Minibinder design against a YdhG-like domain-containing protein

The target was a YdhG-like domain-containing protein from an Acidobacteriota bacterium.

Target sequence: MRSEARTVREYLSALPVDRRKAITAVRKIIRANLPDGYEEAMNWGMITYQVPLATYPDTYNGQPLMYAALASQKNHMAVYLTGIYTSQHTRDGFEAAYRATGKRFDVGQSCVRFKTLDDLPLPLIGETIKSLPVSELVEAVRQATSGRKPRAKTRRTKTTATKTRSRRGAKKR

Starting binder sequence: MSPYEQALEGMYRAFEANSAILVALTYISYKNYLDEDDFKEIYREVSKRFDPEKHKEPLEQLYRMIYEQ

Co-folded model of the target and the binder:
Amino acid sequence: MRSEARTVREYLSALPVDRRKAITAVRKIIRANLPDGYEEAMNWGMITYQVPLATYPDTYNGQPLMYAALASQKNHMAVYLTGIYTSQHTRDGFEAAYRATGKRFDVGQSCVRFKTLDDLPLPLIGETIKSLPVSELVEAVRQATSGRKPRAKTRRTKTTATKTRSRRGAKKR
Amino acid sequence: MSPYEQALEGMYRAFEANSAILVALTYISYKNYLDEDDFKEIYREVSKRFDPEKHKEPLEQLYRMIYEQ
Repeated sequence: MRSEARTVREYLSALPVDRRKAITAVRKIIRANLPDGYEEAMNWGMITYQVPLATYPDTYNGQPLMYAALASQKNHMAVYLTGIYTSQHTRDGFEAAYRATGKRFDVGQSCVRFKTLDDLPLPLIGETIKSLPVSELVEAVRQATSGRKPRAKTRRTKTTATKTRSRRGAKKR
Repeated sequence: MSPYEQALEGMYRAFEANSAILVALTYISYKNYLDEDDFKEIYREVSKRFDPEKHKEPLEQLYRMIYEQ
């Protein structure tokens, strides 16, 4: 299942013809809608769309921050849309929009699975790819990584010094 | 570090950040290098290290990705 290809061209050339045609068509939709600053590369054995380390080097795992990916797997093809996990609202909205298309709904917990190109709501895929610029993805990850919530007043009674990793300790919310 | 150890470390960082998105990124990144049993062991390890009441969202995210395909 895992490709050793080092370029997208090598990856595509190794696929069976039907898989190659479908993956190429989805790749075209992604590339046409991909916000500036993301790069296409082979990573994780997949065609990956990611934030270059030169742009955001201090990632949580030391690898370029993944935004999307596209793969041919044993029993299906998959497109990964990691930006929908920025909030529960975003996830719910994507699933509702997908269901409204009437297409075969095979949205797993990590990817959208498809067996033929006709299974996918390609306009929705394109809109989803277009919707999250690099800076917004990075900010969403930075807020999560920091573990900080907006500064809300703490209703503390007795005292309180709870050790936290301070960033700015400010207020808001 | 083995792929397993890398994935486990990534999950620890995701849980330290209390972040469902980082859990999802970690799972997606390593699912092609690990099997289902490896991720079930990772689930057990993070459940031992992190308070489930304080880390409900990342724990639910990881559970769904492993068990609710």

All structures and effects described here are predictions from a structural model and have not been verified by measurement.

The first variant, L22K/M65Q, was a far poorer predicted binder than the starting design, which remained the working design. Binder L22, in helix 2, had rested against target Y60 and V141, and M65, in helix 4, against target Q109 and S110. The model could not place the variant reliably. A charged lysine probably suited the hydrophobic surface poorly, although glutamine at 65 may also have contributed.

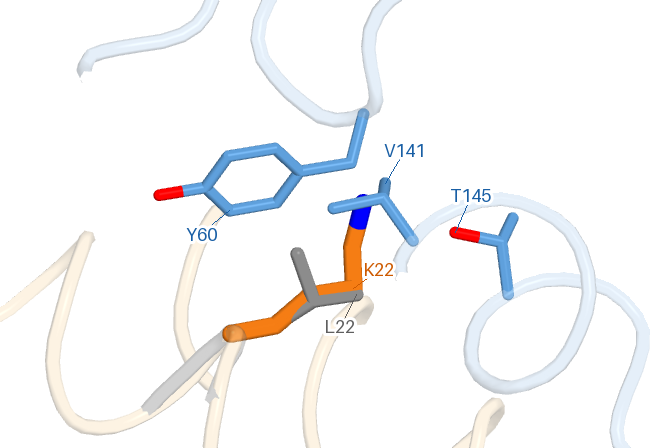
L22K laid onto the earlier pose near target Y60, V141 and T145, with the old side chain gray, the new one orange and target residues blue. These views use one predicted model apiece and draw its polar contacts as dashes; only those that persist from model to model count as bonds in the text.

I21Q/M65N was predicted to be harmful and was dropped. In helix 2, I21 had touched target Y85 and T86, whereas glutamine kept only Y85. The shorter N65 hardly reached target Q109 and S110. Binder L25 gained target M66, but L22 lost V141. Both changes replaced hydrophobic side chains with polar amides, and the thinner packing may explain the result.

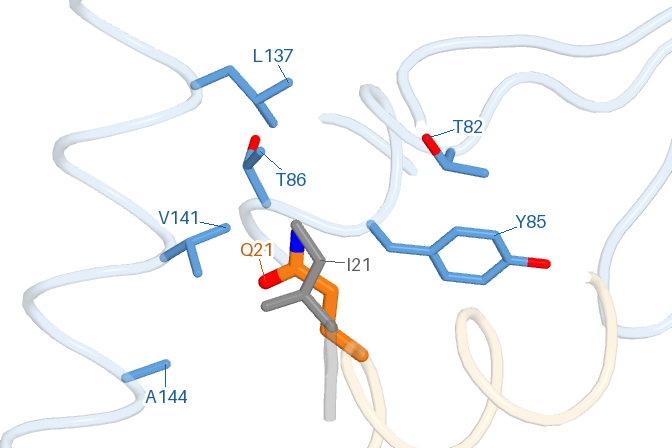
I21Q with target T82, Y85, T86 and V141.

With S19V/I28F/R64F, the binder became a much poorer predicted one, with no dependable placement. Loop residue S19 had only grazed target A144, but I28, in helix 2, had nestled against target M66, Y80 and S110. R64, in helix 4, had hydrogen-bonded to target Q109, despite lying near the like charge of target R91. Crowding at 28 and the loss of that bond were both plausible causes.

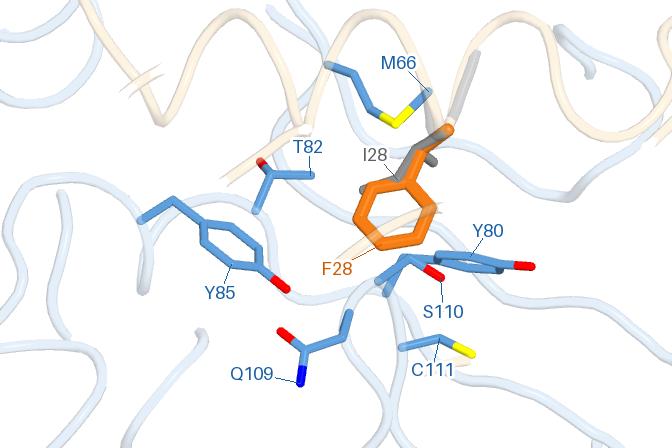
I28F laid onto the earlier pose near target M66, Y80 and S110.

L25Y/N32E was predicted to be very harmful. Both positions lay in helix 2. L25 had touched target T82, while tyrosine lay against Y60, L65 and M66 instead. E32 kept the contact with target R2 and added M1. Despite these new contacts, the backbone of binder T26 lost its hydrogen bond to target Y60, suggesting that the bulky ring disturbed how the helix sat.

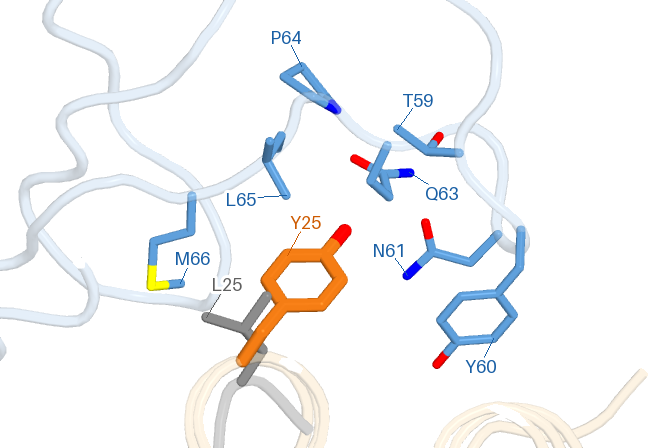
L25Y with target Y60, L65 and M66.

S29R/E68D also gave a far poorer predicted binder, and its position on the target was uncertain. The small S29 of helix 2 had sat against target W44, where a long, charged arginine may not have fitted. Loop residue E68 had only brushed target Q109, making it the less likely cause, though the changes were not tested separately.

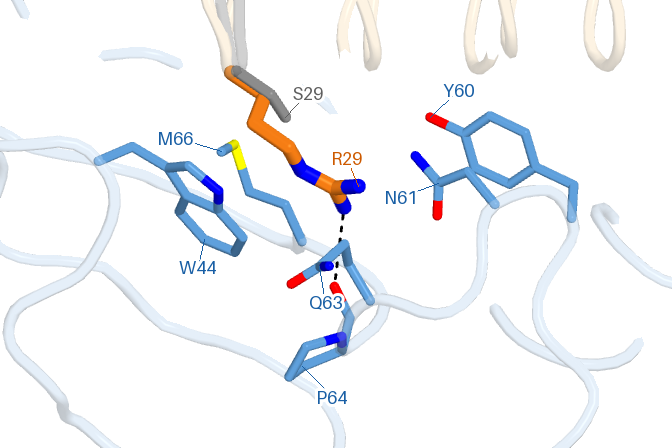
S29R with target W44, Y60 and M66.

A17S/Q61K was predicted to be harmless but brought no advantage, so the working design stayed as it was. In helix 1, S17 kept alanine's contact with target T145 and added a hydrogen bond to R148. In helix 4, Q61 had touched target Y85, whereas lysine sat near the positive R91. Binder R64 moved away from R91 and Q69 formed a backbone hydrogen bond with target Q109, but I21 and A24 lost Y85. Gains and losses apparently balanced.

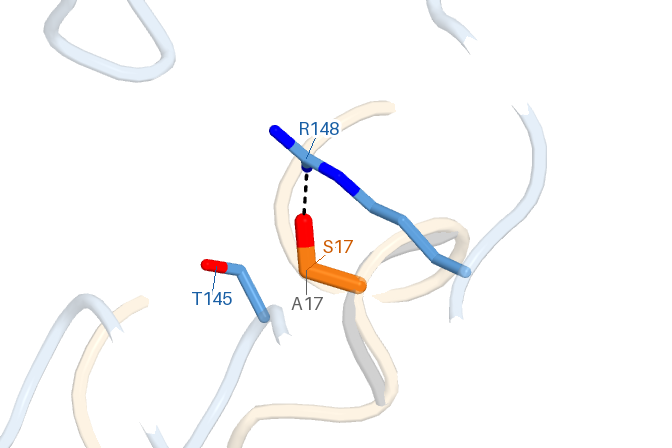
A17S with target T145 and R148, the old binder laid onto the new pose.

The variant L25F/N32T/M65N was a much poorer predicted binder. F25 kept target T82 and added L65, T32 stayed beside R2 and hydrogen-bonded to the W44 backbone, and N65 hydrogen-bonded to S110. Binder K31 also gained a bond to target Y80. However, the binder shifted, pulling A24 off target Y85 and Y27 off S110. As with tyrosine, a ring at 25 may have been too large, and the added hydrogen bonds did not compensate.

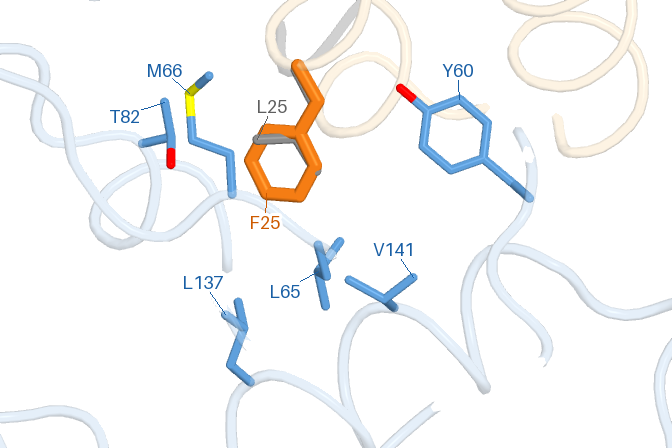
L25F with target L65, M66 and T82.

G10F/I28Y/N32Q was predicted to be strongly harmful, leaving no trustworthy model of the complex. G10, in helix 1, had been at the fringe of target Y60, I28 against M66, Y80 and S110, and N32 against R2. Every change added bulk, so crowding was a reasonable explanation, but no single position could be blamed.

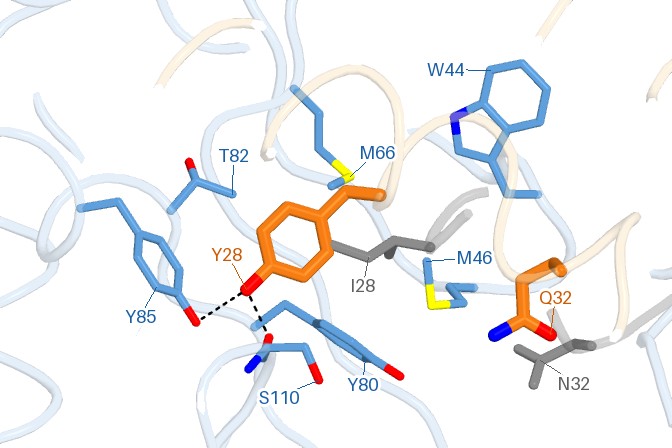
I28Y/N32Q with target W44, M46, M66 and Y80.

G10F/R13I/Y30F likewise produced a far poorer predicted binder that could not be placed reliably. In helix 1, R13 had lain along target Y60 and hydrogen-bonded to its backbone, a bond that an isoleucine side chain cannot make. Phenylalanine at 10 added bulk beside the same tyrosine, and Y30F removed a hydroxyl from a helix 2 residue touching target W44. Disruption around Y60 seemed the likeliest cause.

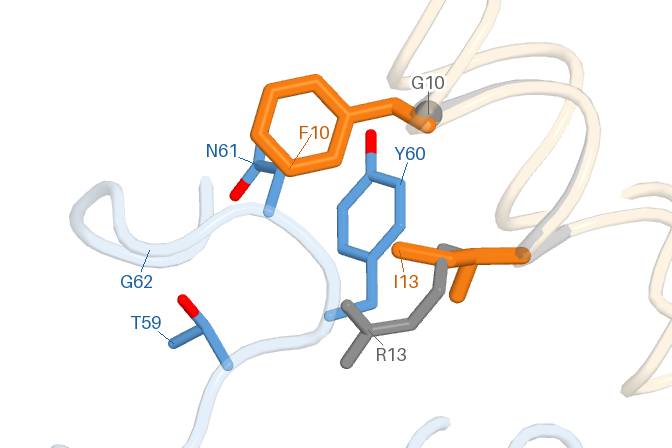
R13I/G10F laid onto the earlier pose near target T59, Y60 and N61.

On its own, I28H was predicted to be very harmful. Isoleucine had fitted against target M66, Y80 and S110, and with histidine the model found no convincing arrangement. This isolated position 28 as sensitive. Together with the variants carrying phenylalanine and tyrosine there, it suggested that this largely hydrophobic site suited a branched aliphatic side chain better than a flat ring.

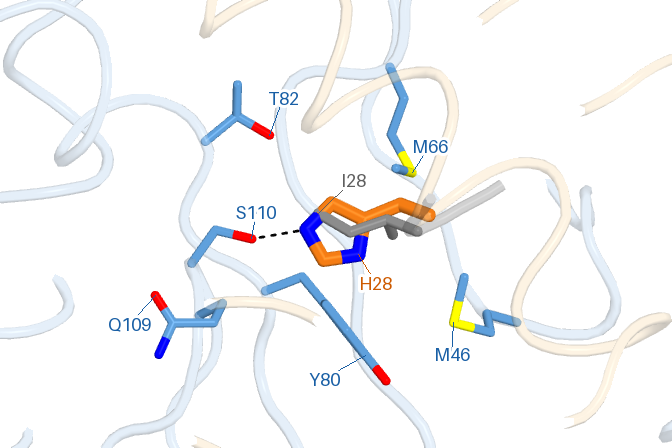
I28H with target M46, M66, Y80 and S110.

Q61A made the design a poorer predicted binder. Glutamine had touched target Y85, while alanine made no lasting contact. Binder R64 also lost its hydrogen bond to target Q109, although Q69 gained one to R113. Since the variant with lysine at 61 had held level, a longer polar side chain may have helped support this edge of the interface.

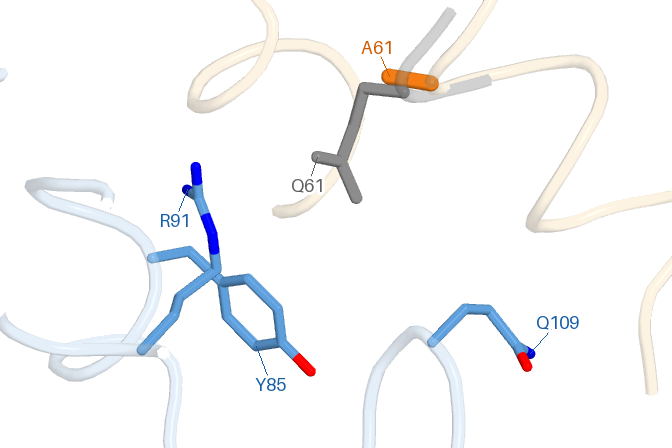
Q61A with target Y85, R91 and Q109.

A24V/L25D was a better predicted binder and became the working design. In helix 2, valine kept alanine's contact with target Y85 and also reached T82. D25 left T82 to lie against target Y60, hydrogen-bonding to it and to the M66 backbone. Elsewhere, new hydrogen bonds joined the binder's L22 backbone to target Y60, N32 to Q73, and Q61 to Q109, while Y27 lost S110 and R64 lost its bond to Q109. A short carboxylate seemed to satisfy polar groups that leucine could not, without the bulk of a ring, while valine took over the packing at T82. Neither change was tested alone.

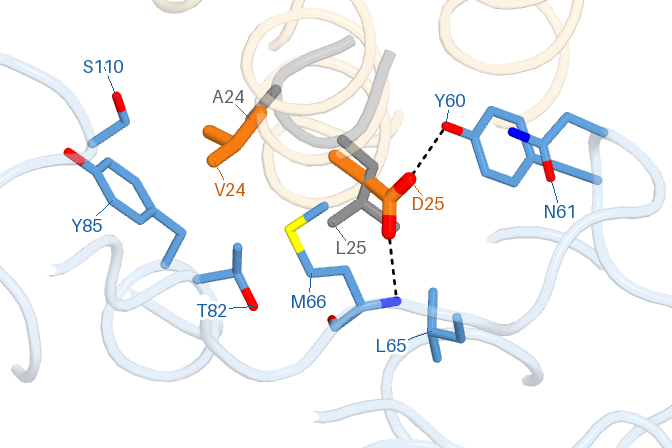
L25D/A24V with target Y60, M66, T82 and Y85.

Added to this working design, E9L/R13M was predicted to be severely harmful. In helix 1, E9 had made no lasting contact and R13 had lain against target Y60. The variant adopted a different pose, with L9 against target Y85 and S110 and M13 against M46, M66 and Y80. Replacing these charges with hydrophobic residues may have created a competing face, drawing helix 1 onto the surface that helix 2 had occupied.

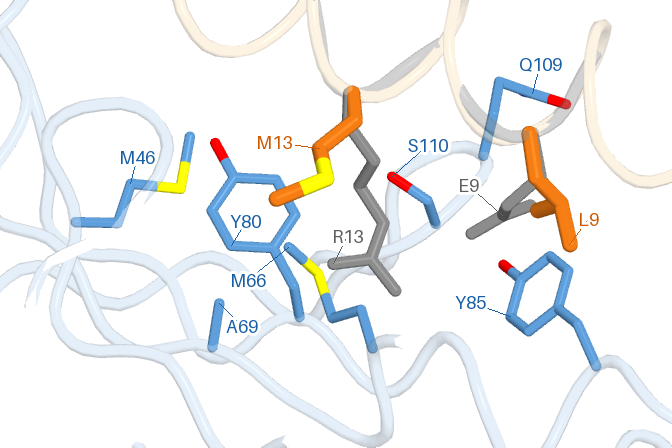
R13M/E9L with target M46, M66, Y80 and Y85, the old binder laid onto the new pose.

The predicted effect of E16S/K31Y was harmless, with no real gain, and it was not kept. Position 16, in helix 1, had no persistent target contact either way. In helix 2, K31 had touched target Y80, and tyrosine touched Q73 instead. Binder A17 gained target A144 and Q61 bonded to R91, but the L22 backbone lost its bond to Y60. Both changed positions appeared tolerant.

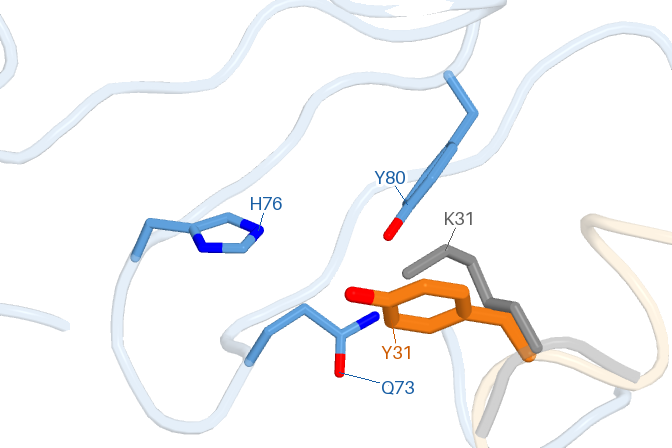
K31Y with target Q73, H76 and Y80.

The single change I21L was predicted to be helpful and was carried into the working design. Isoleucine had touched target Y85, and leucine reached T82 as well, although binder Q61 lost its hydrogen bond to target Q109. Leucine branches farther from the backbone and favors helices, so it probably fitted this surface better while keeping the hydrophobic character that glutamine had lacked.

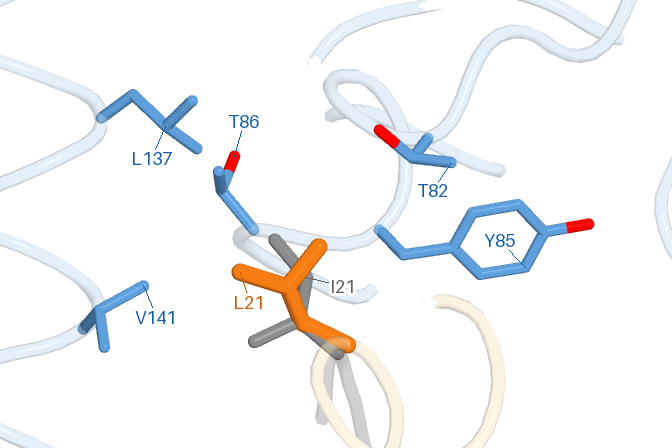
I21L with target T82, Y85, T86 and V141.

G10A/A20I/K31I gave a better predicted binder, and all three changes were kept. A20, in helix 2, had scarcely reached target R91, whereas isoleucine settled against Y85. A10 made only glancing contact with target Y60 and N61. I31 exchanged lysine's contact with target Y80 for light touches on M46, Q73 and Y80. The added packing at Y85 was the clearest gain, and alanine may have steadied helix 1, but the contributions were not separated.

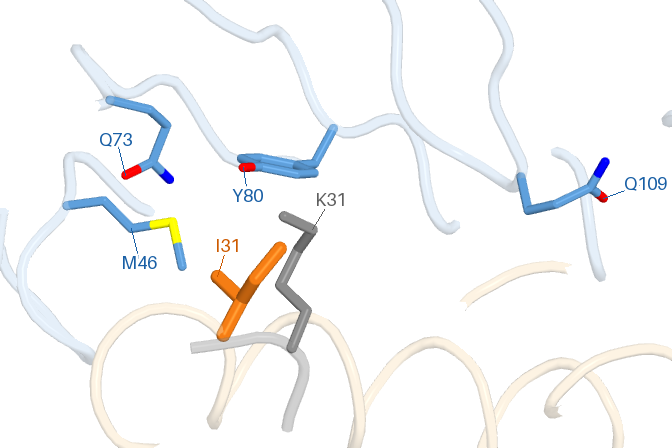
K31I with target M46, Q73 and Y80.

The best design overall carried G10A/A20I/I21L/A24V/L25D/K31I. It was a far better predicted binder than the starting design, and its interface was modelled with confidence.

Final binder sequence: MSPYEQALEAMYRAFEANSILLVVDTYISYINYLDEDDFKEIYREVSKRFDPEKHKEPLEQLYRMIYEQ

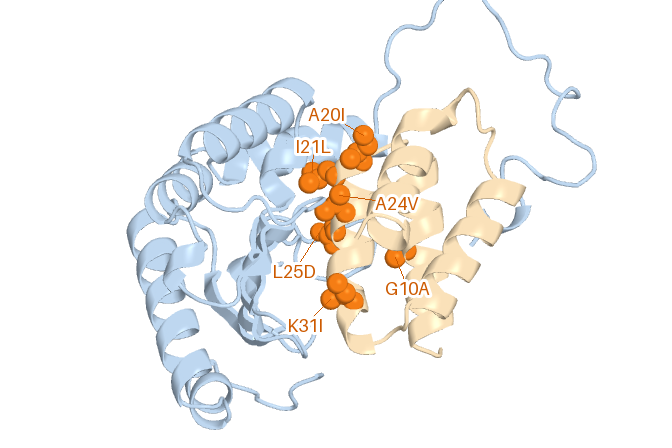
The final complex, with the target pale blue, the binder pale orange and side chains that differ from the start as orange spheres.

The predictions favored a binder whose helix 2 carried most of the interface. Aliphatic I20, L21 and V24 covered target Y85, L22 met Y60 and V141, and I28 sat against M46, M66 and Y80. Target Y60 called for polar partners as well: D25, T26 and the L22 backbone hydrogen-bonded to it, and R13 to its backbone. Binder S29, Y30 and Y33 lay against target W44, with N32 bonding to Q73. At the helix 4 edge, Q61 bonded to target Q109 while R64 and M65 rested against it, and loop residue Q69 bonded to R113.

The predictions argued against rings at 25 and 28 and against trimming Q61 to alanine. Variants with polar replacements at 21, 22 or 65, large residues at 10 or 29, or hydrophobic replacements for R13 also fared poorly, though always with other changes present. Overall, the model favored modest aliphatic adjustments around target Y85 and a short hydrogen-bonding side chain between target Y60 and the M66 backbone.